The target was ClpS, an adaptor of the Clp protease, from an unclassified member of the Flavobacteriaceae.

Target sequence, possibly a single domain: MVIRSLYKKIDFSTNPKVNPEDERQPIVKTERKHELILFNDEVNTFDYVTKTLMAVCDHTFIQAQQCTYIVHFSGKCVVKTGSISDLESRCIRLLDAGLTAEIV

Starting minibinder, 79 residues: DALLELAKEAAKRFKEISDKDAKQAAFLEVLIKFAKKSGIDEEKVKKFWNERQKIRKENKGDFEEALEKIDELGDKILQ

A model of the two together, with the target as the first chain:
């Protein structure tokens, strides 16, 4: 996994909890799956959005094209599901690339 | 969770912006805000941003290579 050191350092700033990897218990929890949603924008080409999804969300080419179409036609698309911690890094990468994304 | 709040603020601003350069400027502003809360020097953030922009310009057409170089840059800036 590619590491974004600046963003990781920001993540440690405000919470008195210990390092999540050291103190987390991966036992079945009530934590829900979250959704990473990509929103339509008017500035990025289909090709750019498609390639970005492949690089950031691990989409196949066909999956990324379908999501790009859905975003354009319907206004938004769920591009990944998972834990908050997994989706945070992916969301920041999409935003850094100039795409509008949120976690719900 | 500082990263989640950074992402929410950036996304909120992006929804109001249709200009590519304006999106980049807004993201930098949000990045500086949250970096300052984390004790990261604003000068380091601006240095990171300037070098990041050079890498993206040099790697137009090879998006994945640009991402790799930007990750390596982040490590160097924060050392």
């Amino acid at each position: 996994m590619v590491i974004r050191s600046l963003y990781k350092k920001i993540d440690f700033s405000t919470n008195p909890k210990v390092n999540p990897e050291d103190e987390r218990q991966p036992i079945v929890k009530t934590e829900r799956k979250h959704e990473l949603i990509l929103f339509n924008d008017e500035v990025n080409t289909f090709d750019y959005v498609t390639k970005t999804l492949m690089a950031v969300c691990d989409h196949t080419f066909i999956q990324a094209q379908q999501c790009t179409y859905i975003v354009h036609f319907s206004g938004k698309c769920v591009v990944k599901t998972g834990s908050i911690s997994d989706l945070e890094s992916r969301c920041i990468r999409l935003l850094d690339a100039g795409l509008t994304a949120e976690i719900v | 969770d500082a990263l989640l709040e950074l992402a929410k603020e950036a996304a909120k601003r992006f929804k109001e912006i249709s200009d590519k350069d304006a999106k980049q400027a807004a993201f930098l502003e949000v990045l500086i805000k949250f970096a300052k809360k984390s004790g990261i020097d604003e000068e380091k953030v601006k240095k990171f941003w300037n070098e990041r922009q050079k890498i993206r310009k040099e790697n137009k057409g090879d998006f994945e290579e640009a991402l790799e170089k930007i990750d390596e840059l982040g490590d160097k800036i924060l050392q």

The binder's four helices met a site around target residues Glu88 to Ile103, which formed a helix, a loop and a strand. The target's N-terminal segment and the helix bearing Thr52 also took part. Every structure and binding effect described here was a computational prediction, not a measurement. Each round made swaps in the parent sequence, meaning the best design up to then.

## Round 1: F14Y/A35L/F63L

Binder Phe14 lay against target Leu95 and Gly98 to Thr100, Ala35 grazed target Ile10, and Phe63 covered target Tyr48, Thr52 and Ala55. Compared with the parent sequence, the variant's predicted binding was judged worse.

Tyr14 added a hydrogen bond to the target's Leu95 backbone and Leu35 gained packing, but Leu63 only skimmed the target. Lost aromatic coverage may have outweighed the gains, though no swap was isolated.

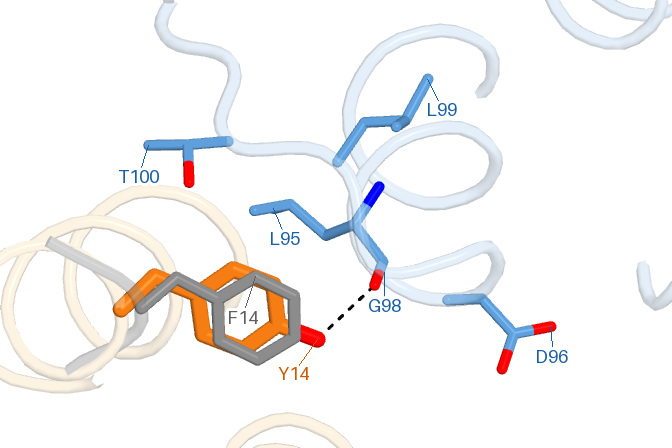
F14Y, with the old side chain gray, the new one orange, and target residues including Leu95 and Thr100 blue. Each close-up shows one of several predicted models, with close polar atoms joined by dashes; the discussion ignores those that don't recur across predictions.

## Round 2: D1P/Q24Y/F34W

Binder Asp1 sat near the like charges of target Asp11 and Glu88, while Gln24 brushed target Asp96 and Gly98, and Phe34 target Ile10. The swaps were predicted to leave the binder about as able to bind, and were not kept.

All three new residues made only glancing contact, so the larger rings probably buried little extra surface.

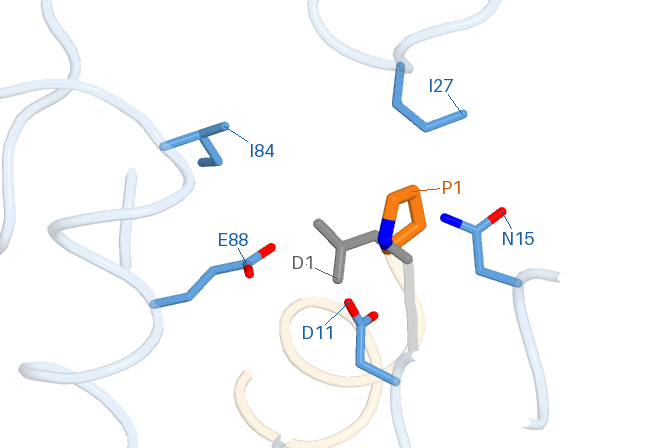
D1P near target Asp11, Asn15 and Glu88.

## Round 3: L3R/F63L/L67F

Binder Leu3 rested on target Tyr7, Ile10 and Asp11, Phe63 covered the target's Thr52 helix, and Leu67 scarcely reached target Ala55 and Arg93. In the model, L3R/F63L/L67F improved binding, and it became the parent sequence.

Arg3 formed a salt bridge with target Glu88 and lay along Ile92. Phe67 settled on target Val56 and Arg93, and Leu63 kept target Thr52. The charge pair and the ring's longer reach were both plausible contributors.

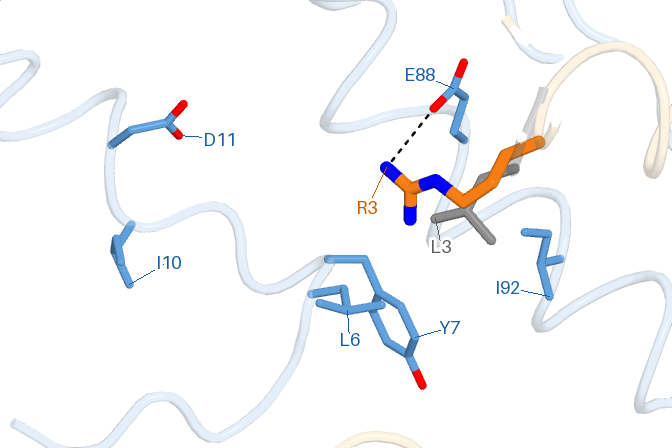
L3R among target Tyr7, Glu88 and Ile92.

## Round 4: R3H/F14L/K20I

Binder Arg3 paired with target Glu88, Phe14 covered target Leu95 and the nearby loop, and Lys20 touched target Val43. With these swaps, affinity was expected to fall sharply.

The variant could not be placed reliably on the target. A shorter, mostly neutral histidine would probably give up the salt bridge, and leucine would cover less of the loop.

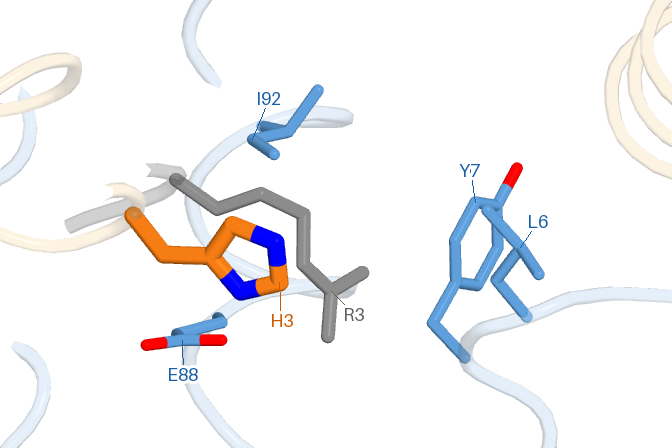
R3H, laid onto the parent's pose, near target Glu88 and Ile92.

## Round 5: L4E/F67L/D71G

Binder Leu4 touched target Ile84 and Ile103, Phe67 lay on target Val56 and Arg93, and Asp71 paired with that same arginine. The combination was notable for severely impairing predicted binding.

The binder shifted, with Leu67 moving to target Thr52 and Ala55. Glu4 faced the like charge of target Glu88, and Gly71 could form no salt bridge, so repulsion and a looser hold on target Arg93 were likely costs.

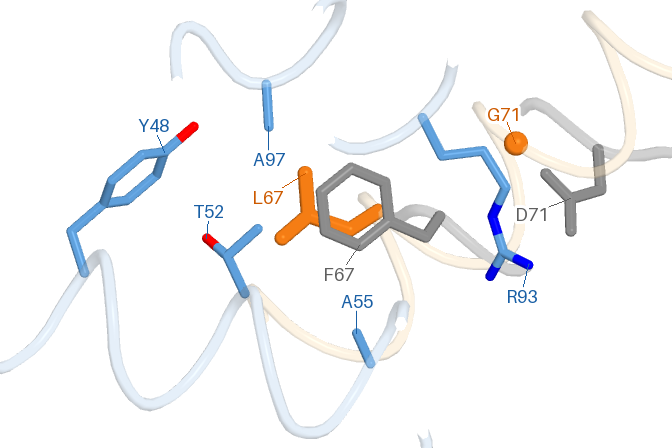
F67L/D71G, with the old binder laid onto the new pose, near target Thr52, Ala55 and Arg93.

## Round 6: D19I/D71F

Binder Asp19 grazed target Val43, and Asp71 touched target Ser5 besides pairing with Arg93. Set against the parent sequence, the variant's computed binding came out worse.

Ile19 stayed peripheral. In a shifted pose, Phe71 met target Tyr7, Ile92, Arg93 and Asp96, but binder Leu63 and Phe67 lost contacts. Added packing apparently did not repay the lost salt bridge and displaced neighbours.

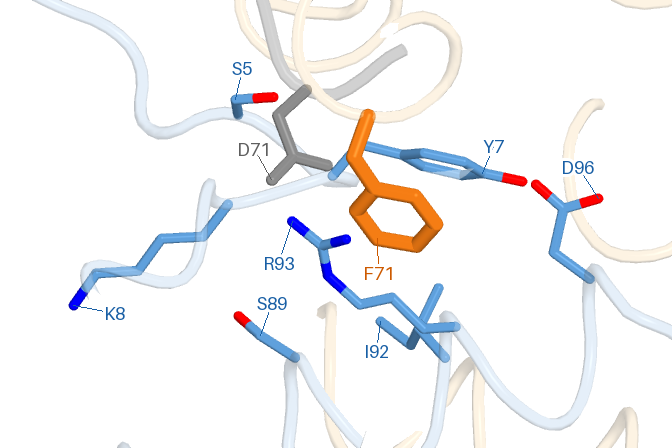
D71F among target Tyr7, Ile92, Arg93 and Asp96.

## Round 7: K15A/D71L

Binder Lys15 and Asp71 formed salt bridges with target Glu102 and Arg93, respectively. K15A/D71L was predicted to leave the binder far less able to bind.

The pose moved, and neither new residue held a lasting contact. Removing both charge pairs probably explained the drop, though their shares could not be separated.

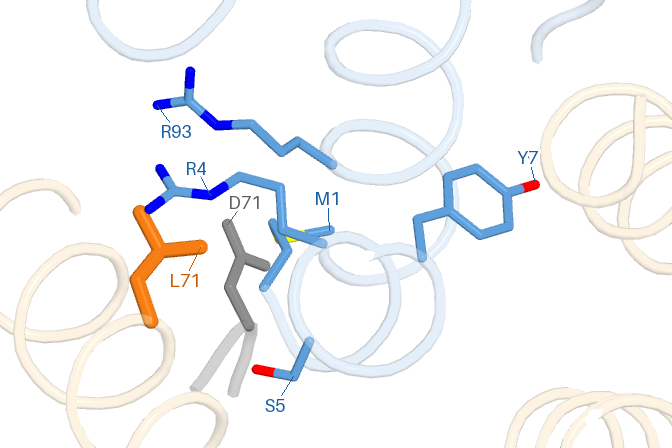
D71L near target Ser5, Tyr7 and Arg93.

## Round 8: E64K/G74A/D75E

Binder Glu64 touched target Ala55 close to the acidic Asp58, Gly74 had no steady partner, and Asp75 brushed target Arg4. Together the swaps improved modelled binding, and all were carried forward.

Lys64 kept target Ala55 and formed a salt bridge with Asp58, while Ala74 and Glu75 made no stable contact. Turning repulsion into attraction was the simplest explanation, but the pose also shifted and binder Phe67 gained target Asp96.

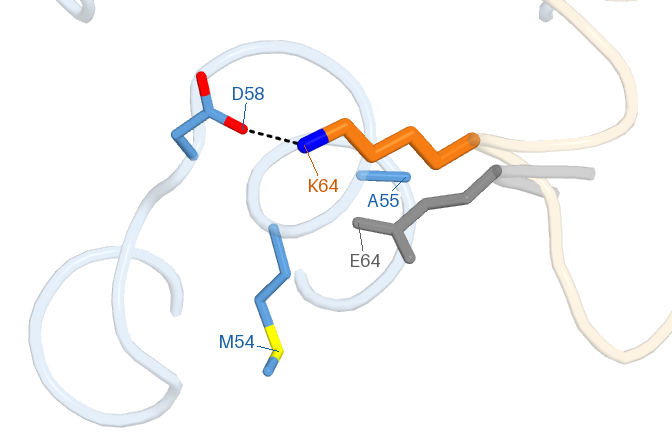
E64K beside target Met54, Ala55 and Asp58.

## Round 9: K20F/K23H/F27R

Binder Lys20 skimmed target Val43 and Asn44, Lys23 hydrogen-bonded to the target's Gly98 backbone, and Phe27 lay on target Leu95 and Asp96. With these changes, affinity was expected to decrease greatly.

No dependable pose emerged. Arg27 would bring charge to a largely nonpolar contact, and His23 might fall short of the backbone.

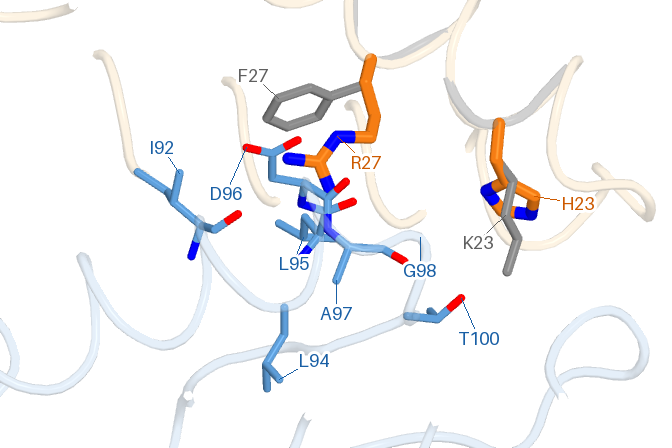
F27R/K23H, laid onto the parent's pose, near target Leu95, Asp96 and Gly98.

## Round 10: L4P/K23F/F67I

Binder Leu4 touched target Glu88 and Ile103, Lys23 spanned target Val43 and Gly98, and Phe67 met target Val56, Arg93 and Asp96. This set deserved a note because it greatly impaired predicted binding.

The binder's placement was uncertain. Proline may have disturbed its first helix, Phe23 could not donate lysine's hydrogen bond, and Ile67 offered less surface than a ring.

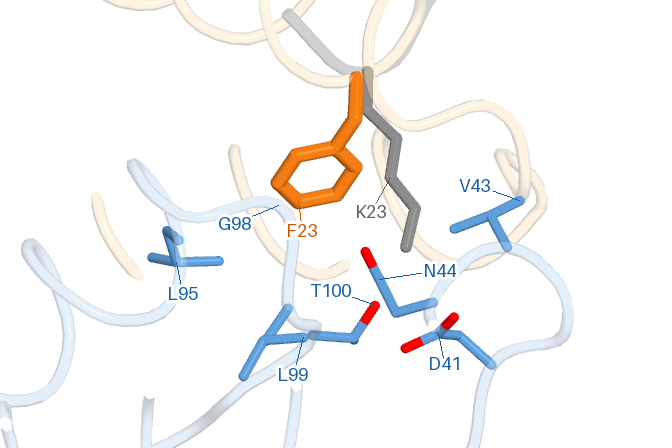
K23F, laid onto the parent's pose, near target Val43 and Gly98.

## Round 11: L6F/K23R

Binder Leu6 had no consistent target contact, and Lys23 still met target Val43 and Gly98. Weighed against the parent sequence, the variant's predicted binding was judged better, and both swaps were kept.

Phe6 reached target Leu6 and Ile92. Arg23 retained the backbone bond to target Gly98, adding a salt bridge to Asp41 and a hydrogen bond to Thr100. Arginine's broad guanidinium group can serve several partners at once, and either that or the new aromatic packing could have driven the gain.

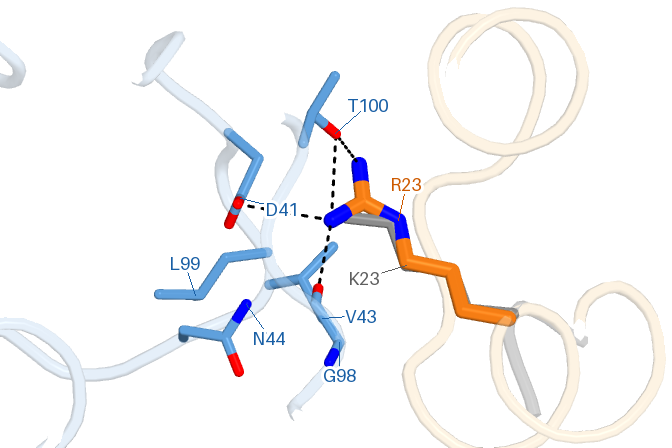
K23R, with the old binder laid onto the new pose, near target Asp41, Gly98 and Thr100.

## Round 12: A10Q/F27P/L63F

Binder Ala10 and Phe27 both lay against target Leu95, and Leu63 against target Lys51 and Thr52. The swaps were predicted to leave the binder much less able to bind.

No trustworthy complex was obtained. Proline probably disrupted the binder's second helix while removing a ring, and glutamine may have crowded target Leu95. The return to Phe63 could not be judged separately.

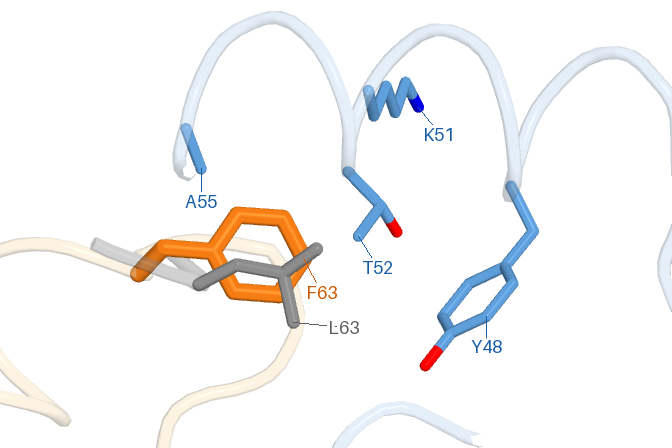
L63F, laid onto the parent's pose, near target Tyr48, Lys51 and Thr52.

## Round 13: I40Y/F67L/E75P

Binder Ile40 touched target Ile3, Phe67 covered target Val56 and Arg93, and Glu75 grazed target Arg4. In the model, I40Y/F67L/E75P worsened binding severely.

Tyr40 and Pro75 found no steady partners, and Leu67 made only light contact. Lost packing and a proline in the binder's fourth helix probably compounded each other.

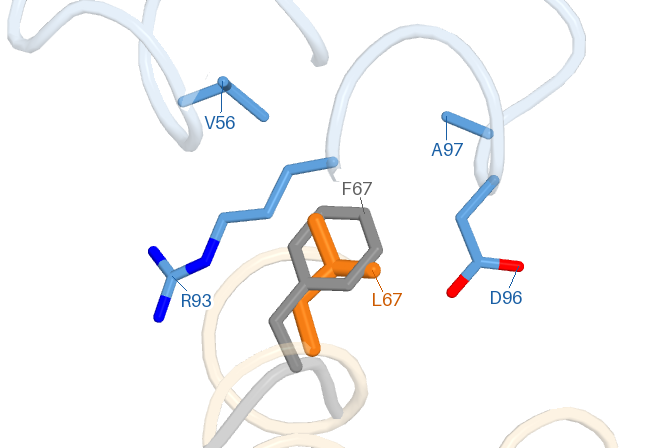
F67L beside target Val56, Arg93 and Asp96.

## Round 14: F34M/A74E/L78F

These binder positions faced the target's N-terminal segment, Phe34 on its Met1, Ala74 on its Tyr7, and Leu78 on its Ile3 and Arg4. After the swaps, affinity was expected to decrease.

Met34 and Phe78 lost those contacts. Glu74 stayed on target Tyr7, but binder Ser38, Ile40 and Phe48 also lost partners there, suggesting that the whole segment was held more loosely.

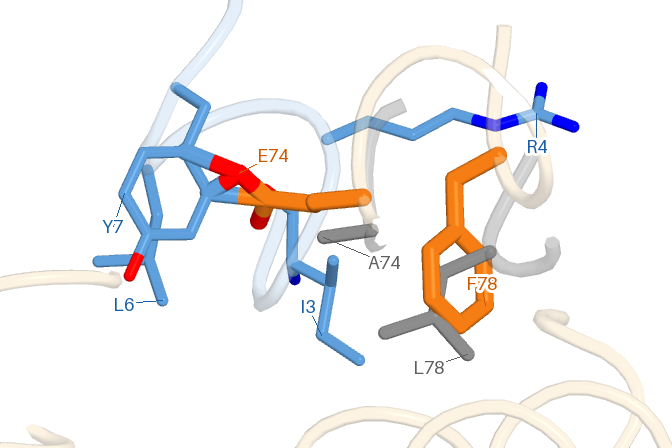
A74E/L78F near target Ile3, Arg4 and Tyr7.

## Round 15: R3L/A11L/F67L

Binder Arg3 paired with target Glu88 and hydrogen-bonded to Ser85 and Ser89. Ala11 skimmed target Leu95 and Thr100 to Glu102, and Phe67 lay on target Val56 and Arg93. The variant was of interest for impairing computed binding.

Leu11 packed more closely, but Leu3 lost arginine's polar bonds and Leu67 hardly reached its partners. Those losses seemed to outweigh the tighter fit.

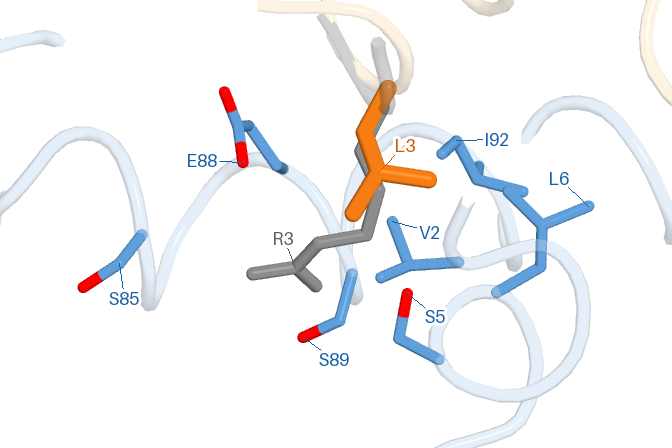
R3L among target Ser85, Glu88, Ser89 and Ile92.

## Round 16: S38T/F67L

Binder Ser38 hydrogen-bonded to the backbone of target Met1, and Phe67 rested on target Val56 and Arg93. Relative to the parent sequence, predicted binding was judged worse.

Thr38 lost the bond, Leu67 again sat loosely, and binder Arg3 lost some hydrogen bonding. Every return to Leu67 had accompanied a decline, which suggested a preference for the ring, although that swap had never come alone.

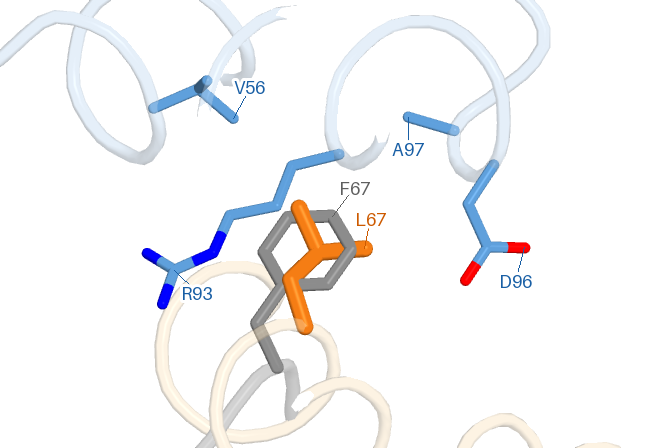
F67L near target Val56, Arg93 and Ala97.

## Round 17: D1S/A10V

Binder Asp1 sat near the like charge of target Glu88, and Ala10 touched target Leu95. D1S/A10V was predicted to leave the binder about equally able to bind, so the parent sequence stood.

Ser1 hydrogen-bonded to target Glu88, and Val10 kept target Leu95. The contacts did not explain why replacing repulsion with a bond brought no gain.

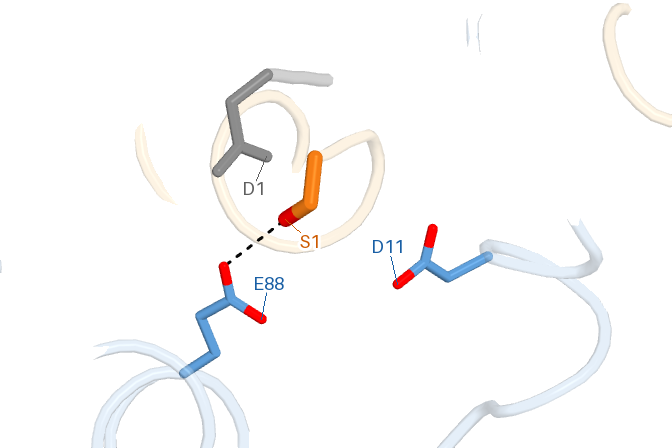
D1S near target Asp11 and Glu88.

## Round 18: R3L/L63P

Binder Arg3 bonded to target Ser85, Glu88 and Ser89, while Leu63 touched target Lys51 and Thr52. This pair of swaps worsened modelled binding.

Leu3 preserved the packing without the polar bonds. Pro63 kept its neighbours and added target Tyr48, but binder Leu4 and Ala10 lost target Ile103 and Leu95. The missing bonds, helix strain from proline, or both could have been responsible.

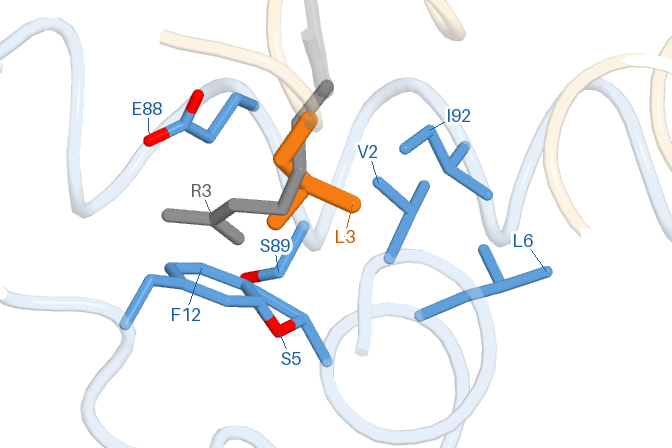
R3L beside target Leu6, Glu88, Ser89 and Ile92.

## The final design and what the predictions favored

The best design came from round 11 and carried L3R/L6F/K23R/F63L/E64K/L67F/G74A/D75E. Its predicted binding was far better than the starting design's, and its interface was modelled with confidence.

Final sequence: DARLEFAKEAAKRFKEISDKDARQAAFLEVLIKFAKKSGIDEEKVKKFWNERQKIRKENKGDLKEAFEKIDELAEKILQ

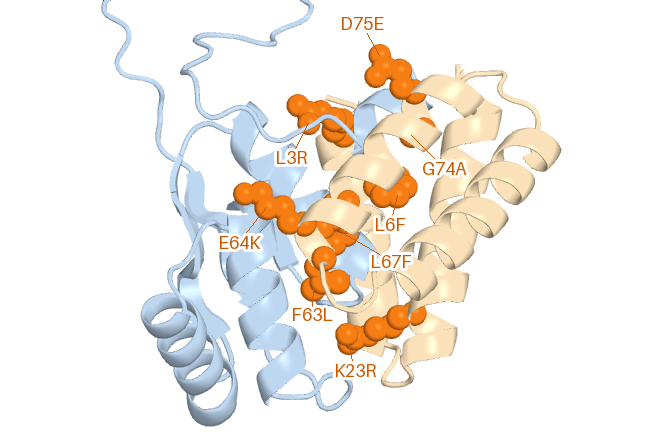
The final complex, with the target pale blue, the binder pale orange, and side chains that differ from the start as orange spheres.

The predictions favored a nonpolar centre. Binder Phe14 and Phe27 surrounded target Leu95, with alanine or valine tolerated at binder position 10. Binder Phe6 met target Leu6 and Ile92, and Phe67 covered target Val56 and Arg93. Binder Phe34, Ile40 and Leu78 held the target's N-terminal segment, although contacts there varied between poses.

Around this centre, they favored complementary charges. Binder Arg3 and Arg23 paired with target Glu88 and Asp41 while making further hydrogen bonds, Lys15 paired with target Glu102, and Asp71 with target Arg93. Binder Arg52 paired with target Asp96 but was never varied. Binder Lys64 removed an acid near target Asp58, though its salt bridge was absent from the final model.

They disfavored variants that traded charge pairs for hydrophobic side chains, shrank or charged the central aromatic residues, added an acid near target Glu88, or put proline in a helix. Because swaps always came in groups, these preferences remained inferences, best supported where the pattern recurred: arginine at binder position 3, phenylalanine at 67 and aspartate at 71.